The nanobody covered a largely helical face of the lysosomal protein NCU-G1, along with a loop near the end of the target chain.

Target sequence: MSKLSKEFTEKCKKFFEVNHETRDKLQSCIEENVNSDVNKRCKTLKSDYLFAISQTFCLPEYEAGVKCQKAAGDEWASRCFNENTVVGQCLEVTLKKLYRYGLENHTKNPNALPKKAEK

Starting nanobody: QVQLQESGGGLVQPGGSLRLSCAASGRTSSSADGSWFRQAPGKEREFVAVALHIIDVTFYADSVQGRFTVSRDDAKNTVYLQMNSLKPEDTAVYYCAILQSVTGGRYEMYWGQGTQVTVSS

Predicted starting complex, target first:
């Protein structure tokens, strides 16, 4: 994975400071619904969290999509395909980077293996 | 606490296939991002693949793109790594890992014990 830029890392820190409650609610929903269809049971909380990510990391793409959808009305799915695709591409890149941020900022746990000298 | 158990490793000829499994038990194991790492002798542990939980997105290290597929079975709390077209350079100990957000926006990472994959003629 590519190393995160200093600018992006700082943006992540601010994002989590502002949005930790939204993420905590989603995590609690997931934990309460173990062995269930989490996508169905936690749909609104997932959408809320994805919306926060889009506004923070993909604002120009998100705003272009909203503008297109407003102008296209009922035909938005067909007429705004390109705008929706660009938002999706930005989200995918962003989510990969957020995963990398988590790898760099996690707390070790009881199952963590110490570094081993493998020869 | 989350406990991870890998299985499915072994010896295979170049061009062969293996399917690794990682069974998770304990708190929130089915809802976390499931990932795979590997470590070859004398090398640092490297990322292989991840299946993100929040949306249905997977991504892979460049060296395995197109050959490996990560997937999950939420009913079994299990993450899989299907490895096709195996090469000698894929020889490593494979670890599954779960990266999970916890209260306060912090992260915890849980590791399996590893399963050996050896690709040799």

Every structure and every effect on binding here was computed from a modelled interface, and none was measured. Numbering is sequential along each chain and follows no antibody scheme.

The binder's CDR2 lay against target Leu26, Ile30, Leu50, Leu95 and Tyr99, while CDR3 ran from target Arg23 across Gly102 and Leu103 into the loop beginning at His106. Framework residues also touched the target. Each variant was made from the incumbent, the best design up to that point, and compared with it. All substitutions were in the binder.

Tyr110Asn replaced a residue at the end of CDR3 that packed against target Asn109. It yielded a far looser predicted binder and was dropped. The variant could not be placed on the target with confidence. So modest a contact hardly explains the loss, and the ring may also have supported the shape of CDR3.

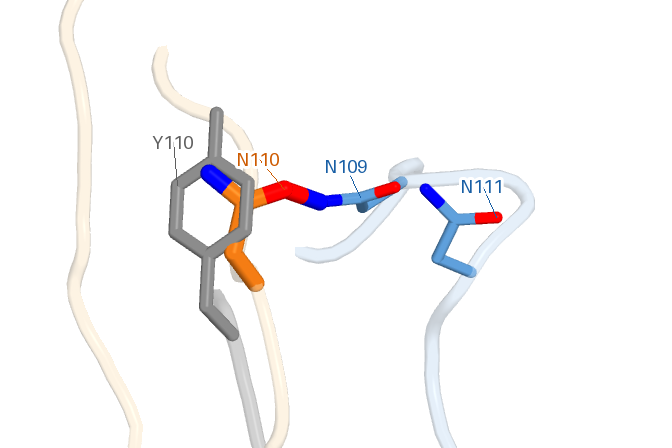
Tyr110Asn beside target Asn109 and Asn111, with the old side chain gray, the new one orange and target residues blue. Throughout, dashed lines are the polar contacts of just the one model drawn; the discussion ignores those that don't recur across predictions.

Met109Leu changed the neighboring CDR3 residue, which rested on target Leu103 and His106. The variant gained predicted affinity and became the incumbent. Leucine kept both partners. Elsewhere, binder Ser101 gained a hydrogen bond to target Gln27, binder Phe59 shifted from target Tyr99 toward Glu92 and Leu95, and binder His53 left target Ile30. A branched, less flexible side chain probably fitted the same hydrophobic patch more snugly.

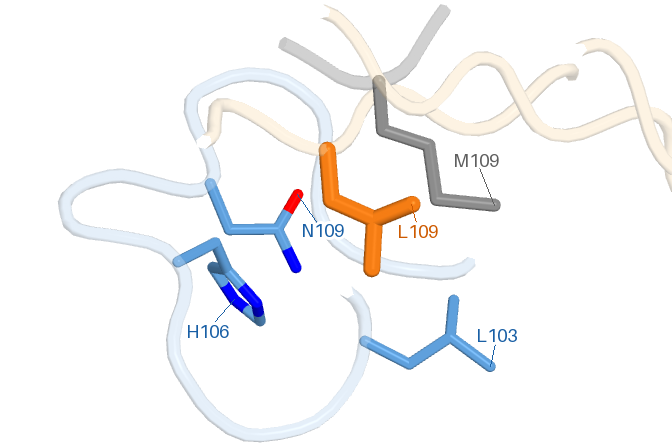
Met109Leu with target Leu103, His106 and Asn109.

Ile55Leu altered a CDR2 residue touching target Tyr49, Leu50 and Leu95. It was predicted to preserve affinity, and the incumbent stayed. Leucine lost Tyr49 but held both target leucines, so this nonpolar patch seemed indifferent to where the side chain branched.

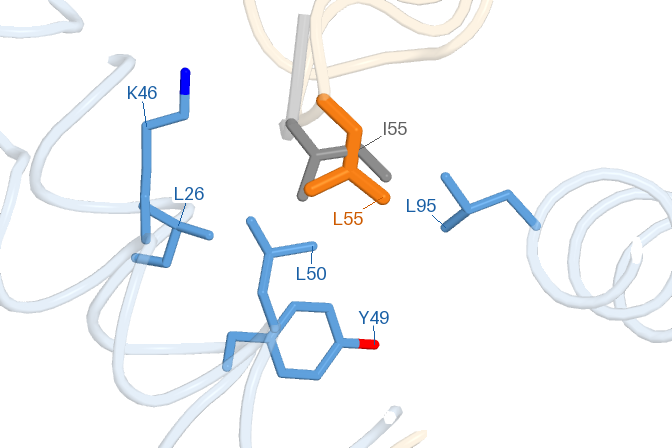
Ile55Leu among target Tyr49, Leu50 and Leu95.

Ile54Leu+Gly104Pro paired a CDR2 position that touched target Leu26, Gln27 and Ile30 with a CDR3 glycine that had no lasting contact. The computed interface came out level with the incumbent's, and neither substitution was kept. Leu54 exchanged target Ile30 for Arg23 and Tyr49, and Pro104 met target His20. Binder Ser31 and Leu52 lost packing, which may have offset those additions.

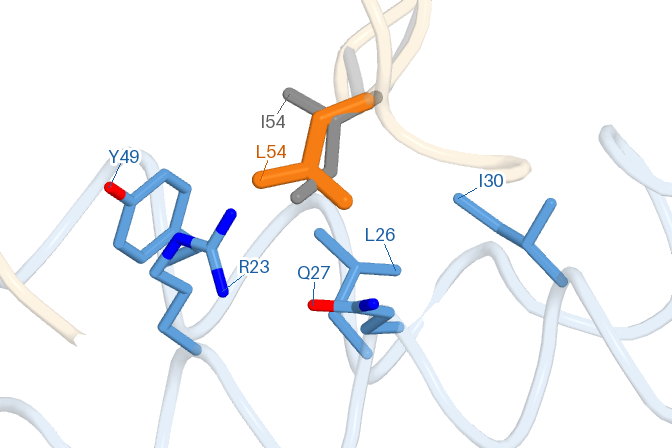
Ile54Leu with target Arg23, Leu26, Gln27, Ile30 and Tyr49.

Ser30Arg lengthened a CDR1 residue that only grazed target Ile30, Glu31 and Val34. Predicted affinity was neither raised nor lowered, so serine stayed. Arginine lay against Val34 without forming a salt bridge to Glu31, which may be why its charge brought no benefit.

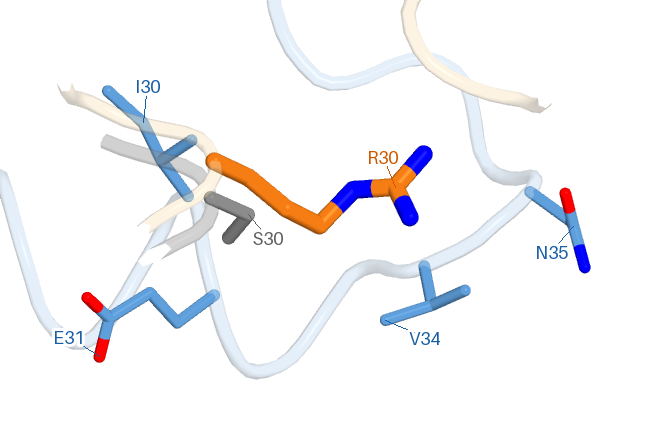
Ser30Arg near target Ile30, Glu31 and Val34.

Leu109Phe put a ring where leucine sat on target Leu103 and His106. It made the nanobody bind worse in the prediction and was discarded. Phenylalanine reached the same partners, but binder Ser101 lost its hydrogen bond to target Arg23, and binder Tyr107 no longer packed on that arginine. The extra bulk probably nudged the rest of CDR3 out of position.

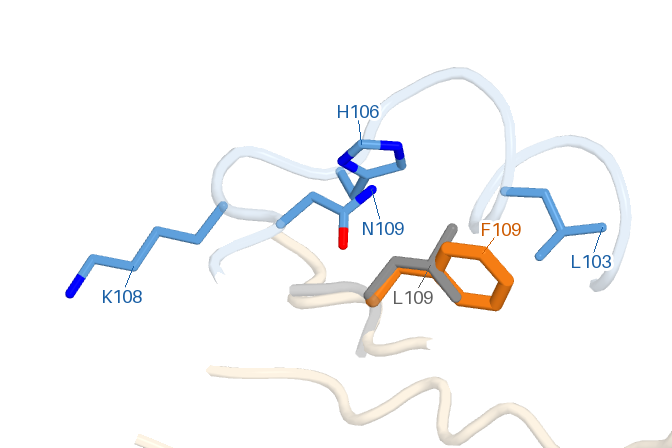
Leu109Phe with target Leu103, His106, Lys108 and Asn109.

Ser31Tyr enlarged a CDR1 residue lying against target Ile30. It yielded a binder predicted to be equivalent to the incumbent and was set aside. Tyrosine found no partner beyond Ile30, and hydrogen bonding to target Gln27 passed from binder Ser101 to Ser29. There was apparently room for a ring but little for it to bury.

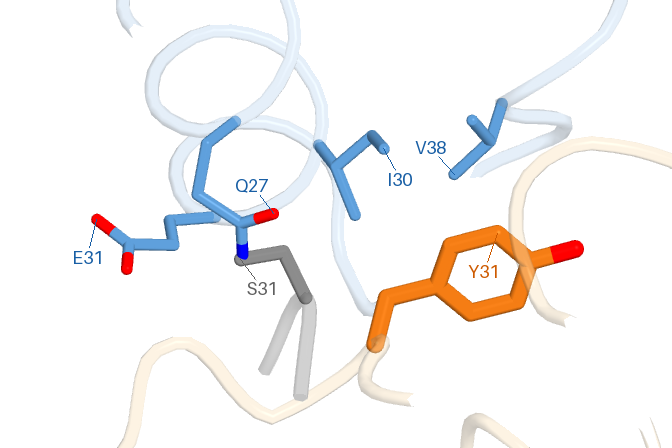
Ser31Tyr near target Gln27, Ile30 and Glu31.

Ser30Asp introduced an acid where serine brushed target Ile30, Glu31 and Val34. The variant lost predicted affinity and went no further. Aspartate made no stable contact, binder Ile54 left target Ile30, and binder Tyr107 lost a backbone hydrogen bond to target Thr107. Repulsion from target Glu31 is a plausible cause, since arginine had been tolerated in the same place.

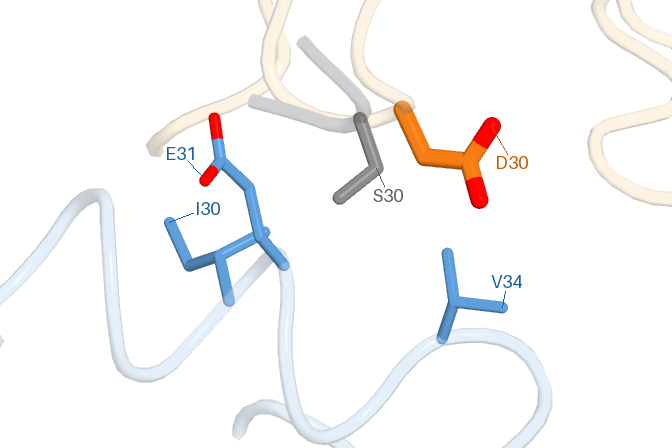
Ser30Asp near target Ile30, Glu31 and Val34.

Tyr107Phe removed the hydroxyl from a CDR3 residue that packed on target Phe16, Arg23, Tyr101, Gly102 and His106. The tyrosine also hydrogen-bonded to Arg23 and, through its backbone, to target Thr107. The substitution was predicted to enhance affinity, and the variant became the incumbent. Phenylalanine kept the backbone bonds and most of the packing, giving up the Arg23 hydrogen bond and, in this model, the His106 contact. Burying a hydroxyl in this partly aromatic pocket may have cost more than its hydrogen bond repaid.

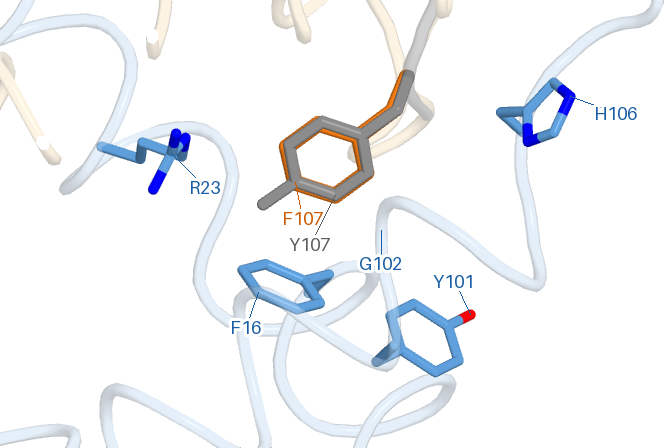
Tyr107Phe among target Phe16, Arg23, Tyr101, Gly102 and His106.

Ile54Leu was then made alone, with the isoleucine now touching target Arg23, Leu26 and Ile30. The prediction placed it level with the incumbent, which stayed. Leucine kept those partners and added target Gln27, while binder Ser31 lost a hydrogen bond to that glutamine. Either isomer seemed to cover this helix adequately.

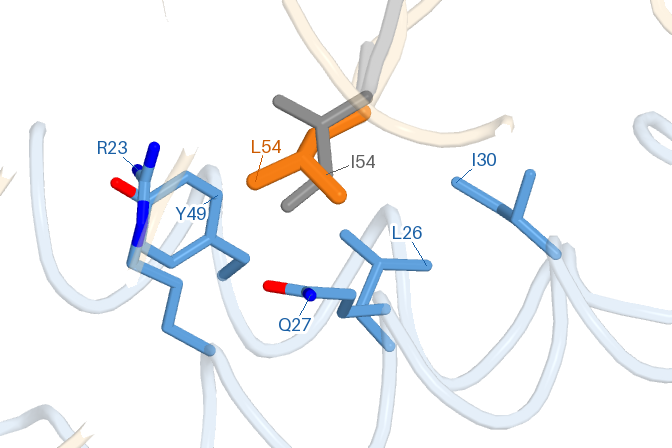
Ile54Leu with target Arg23, Leu26, Gln27 and Ile30.

Ser30Arg returned on this background, where the serine packed against target Glu31. Relative to the incumbent, predicted affinity was unchanged, and serine was retained. Arginine again settled on target Val34, apparently trading one peripheral contact for another.

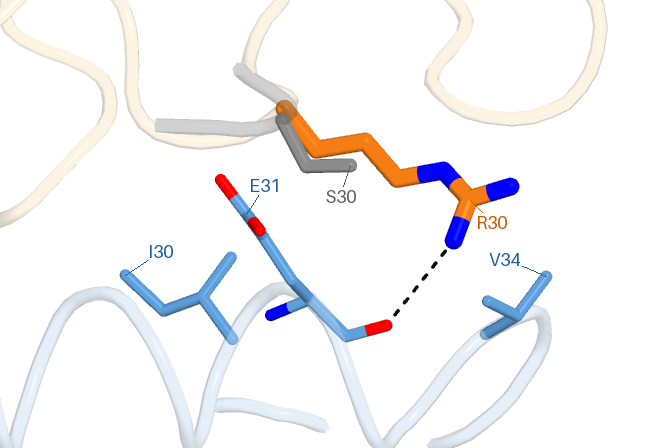
Ser30Arg beside target Ile30, Glu31 and Val34.

Ser29Lys+Ile55Trp changed CDR1 and CDR2 together. Ser29 had hydrogen-bonded to target Gln27 and Glu31, while Ile55 had packed on target Tyr49, Leu50 and Leu95, with a backbone hydrogen bond to Lys46. The pair made the nanobody bind better in the prediction and was carried forward. Lys29 lay against target Glu31, to which binder Ser30 now hydrogen-bonded. Trp55 lost the backbone bond but extended its packing to target Lys46 and Ile53. A positive charge near the glutamate or broader hydrophobic coverage could each have helped, but neither substitution was tested alone.

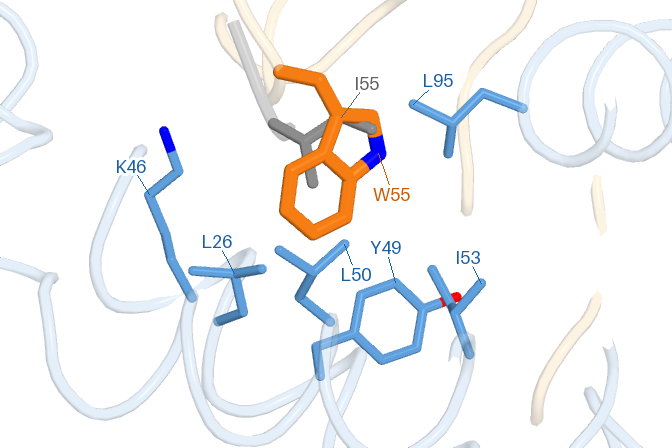
Ile55Trp among target Lys46, Tyr49, Leu50, Ile53 and Leu95.

Ser101Gln lengthened a CDR3 residue that packed on target Arg23 and hydrogen-bonded to both Arg23 and Gln27. It yielded a binder computed to match the incumbent and was not adopted. Glutamine lost Gln27 but kept both kinds of contact with Arg23, suggesting that polar side chains of different lengths could serve the arginine.

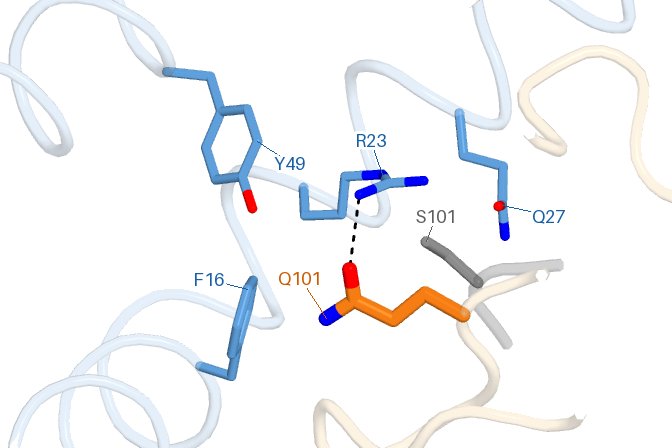
Ser101Gln with target Phe16, Arg23, Gln27 and Tyr49.

Thr103Gly removed a CDR3 side chain that scarcely reached target Asp24. The variant kept its predicted affinity without displacing the incumbent. Glycine was just as marginal a contact, and nothing else shifted, so the threonine probably contributed little.

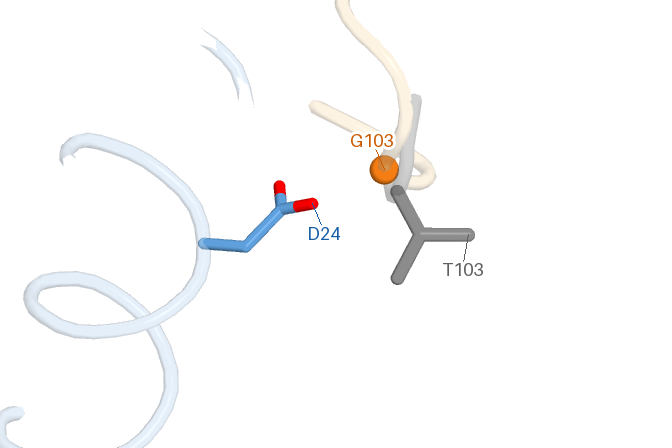
Thr103Gly near target Asp24.

Ser30Arg+Gly104Pro combined substitutions seen earlier. Ser30 now hydrogen-bonded to target Glu31 and packed on Val34, while Gly104 skimmed target His20 and Asp24. The pair was predicted to preserve affinity and was left behind. Arg30 lost the serine's side-chain bond to Glu31 but bonded to the backbone of target Ile30 and Asn33, and Pro104 rested on His20. Binder Ser31 and Ile54 both left target Ile30, so the gains and losses may have cancelled.

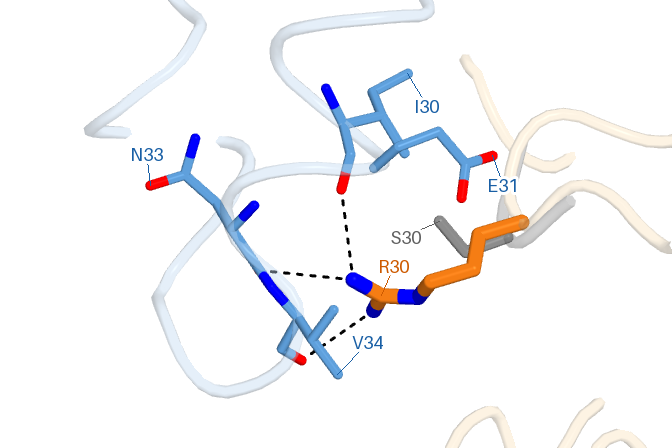
Ser30Arg with target Ile30, Glu31, Asn33 and Val34.

Trp55Pro+Gly105Gln replaced the tryptophan spread over target Lys46, Tyr49, Leu50, Ile53 and Leu95, together with a CDR3 glycine at the edge of target Phe16 and His20. The prediction put the variant level with the incumbent, which was retained. Proline touched only Leu50 and Leu95, while Gln105 packed on target Phe16 and Glu17. Either the glutamine compensated or the tryptophan's wider reach was dispensable.

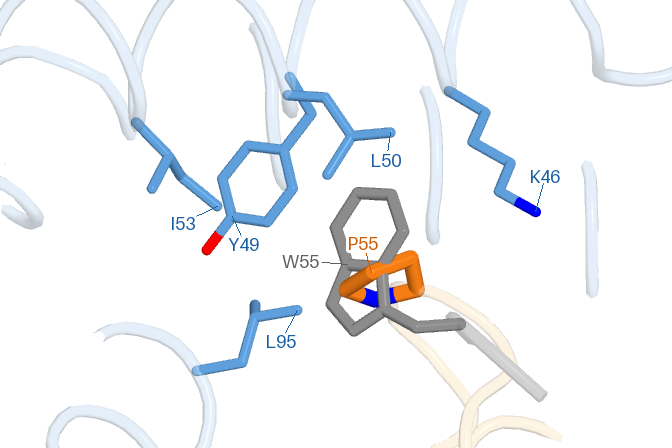
Trp55Pro with target Lys46, Tyr49, Leu50, Ile53 and Leu95.

Gly105Gln alone tested the same glycine, which hardly touched target Phe16 and His20. Predicted affinity neither rose nor fell, and glycine stayed. Glutamine packed on both residues to no evident benefit. That made compensation in the preceding variant less likely, and suggested that position 55 needed little more than contact with target Leu50 and Leu95.

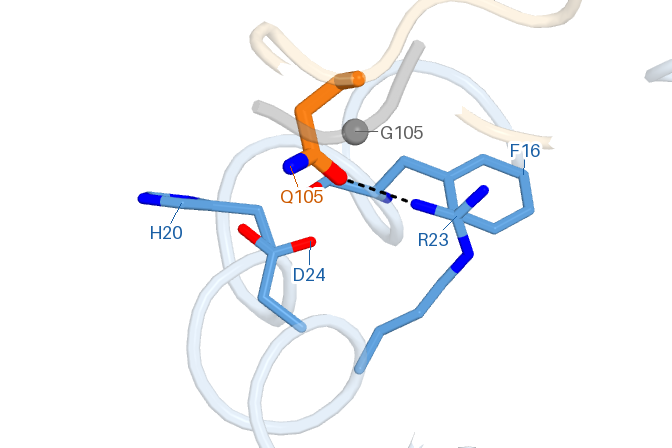
Gly105Gln near target Phe16, His20, Arg23 and Asp24.

Leu109Trp placed the largest side chain where leucine packed on target Leu103 and His106. It was predicted to make the nanobody bind far worse and was rejected. No reliable pose emerged, so its contacts were unknown. Taken with the methionine and phenylalanine results, this suggested a tight site that suited leucine and penalized rings more heavily as they grew.

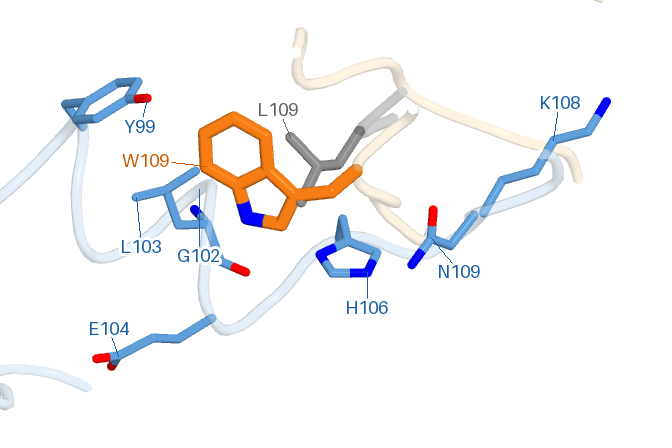
Leu109Trp laid onto the incumbent's pose, with target Tyr99, Gly102, Leu103 and His106.

The best design overall carried Ser29Lys+Ile55Trp+Tyr107Phe+Met109Leu. It was predicted to bind far better than the starting nanobody, although confidence in its modelled interface was only moderate.

Final nanobody: QVQLQESGGGLVQPGGSLRLSCAASGRTKSSADGSWFRQAPGKEREFVAVALHIWDVTFYADSVQGRFTVSRDDAKNTVYLQMNSLKPEDTAVYYCAILQSVTGGRFELYWGQGTQVTVSS

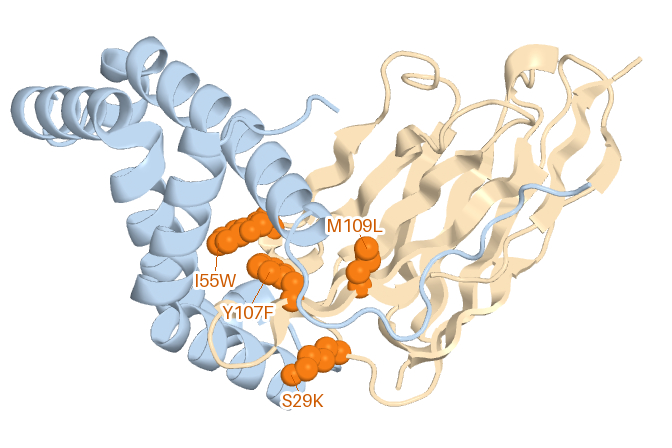
The final complex, with the target pale blue, the binder pale orange and side chains that differ from the start as orange spheres.

For this target, the predictions favored closely fitted hydrophobic side chains in CDR3. Binder position 109 did best as leucine, against target Leu103 and His106. Position 107 did better as phenylalanine than as tyrosine in the pocket around target Phe16, Arg23, Tyr101 and Gly102, with its backbone bonded to target Thr107. Position 101 accepted serine or glutamine as a hydrogen-bonding partner for target Arg23.

In CDR2, the predictions were compatible with several nonpolar side chains: isoleucine or leucine at 54, and a range of sizes at 55, all touching target Leu50 and Leu95. Target Tyr99 was surrounded by binder Asp33, Ser35, Phe47, Val50, Leu52 and Leu99, and binder Trp111 lay on the target's loop, but these positions were never varied. Near target Glu31, neutral or positive CDR1 residues were tolerated, and Lys29 was favored as part of a pair with Trp55.

The predictions argued against aromatic rings at binder position 109, an acid at 30, and replacing Tyr110 with a small polar residue such as asparagine. Extra contacts at the rim, from positions 30, 104 and 105, brought no predicted gain.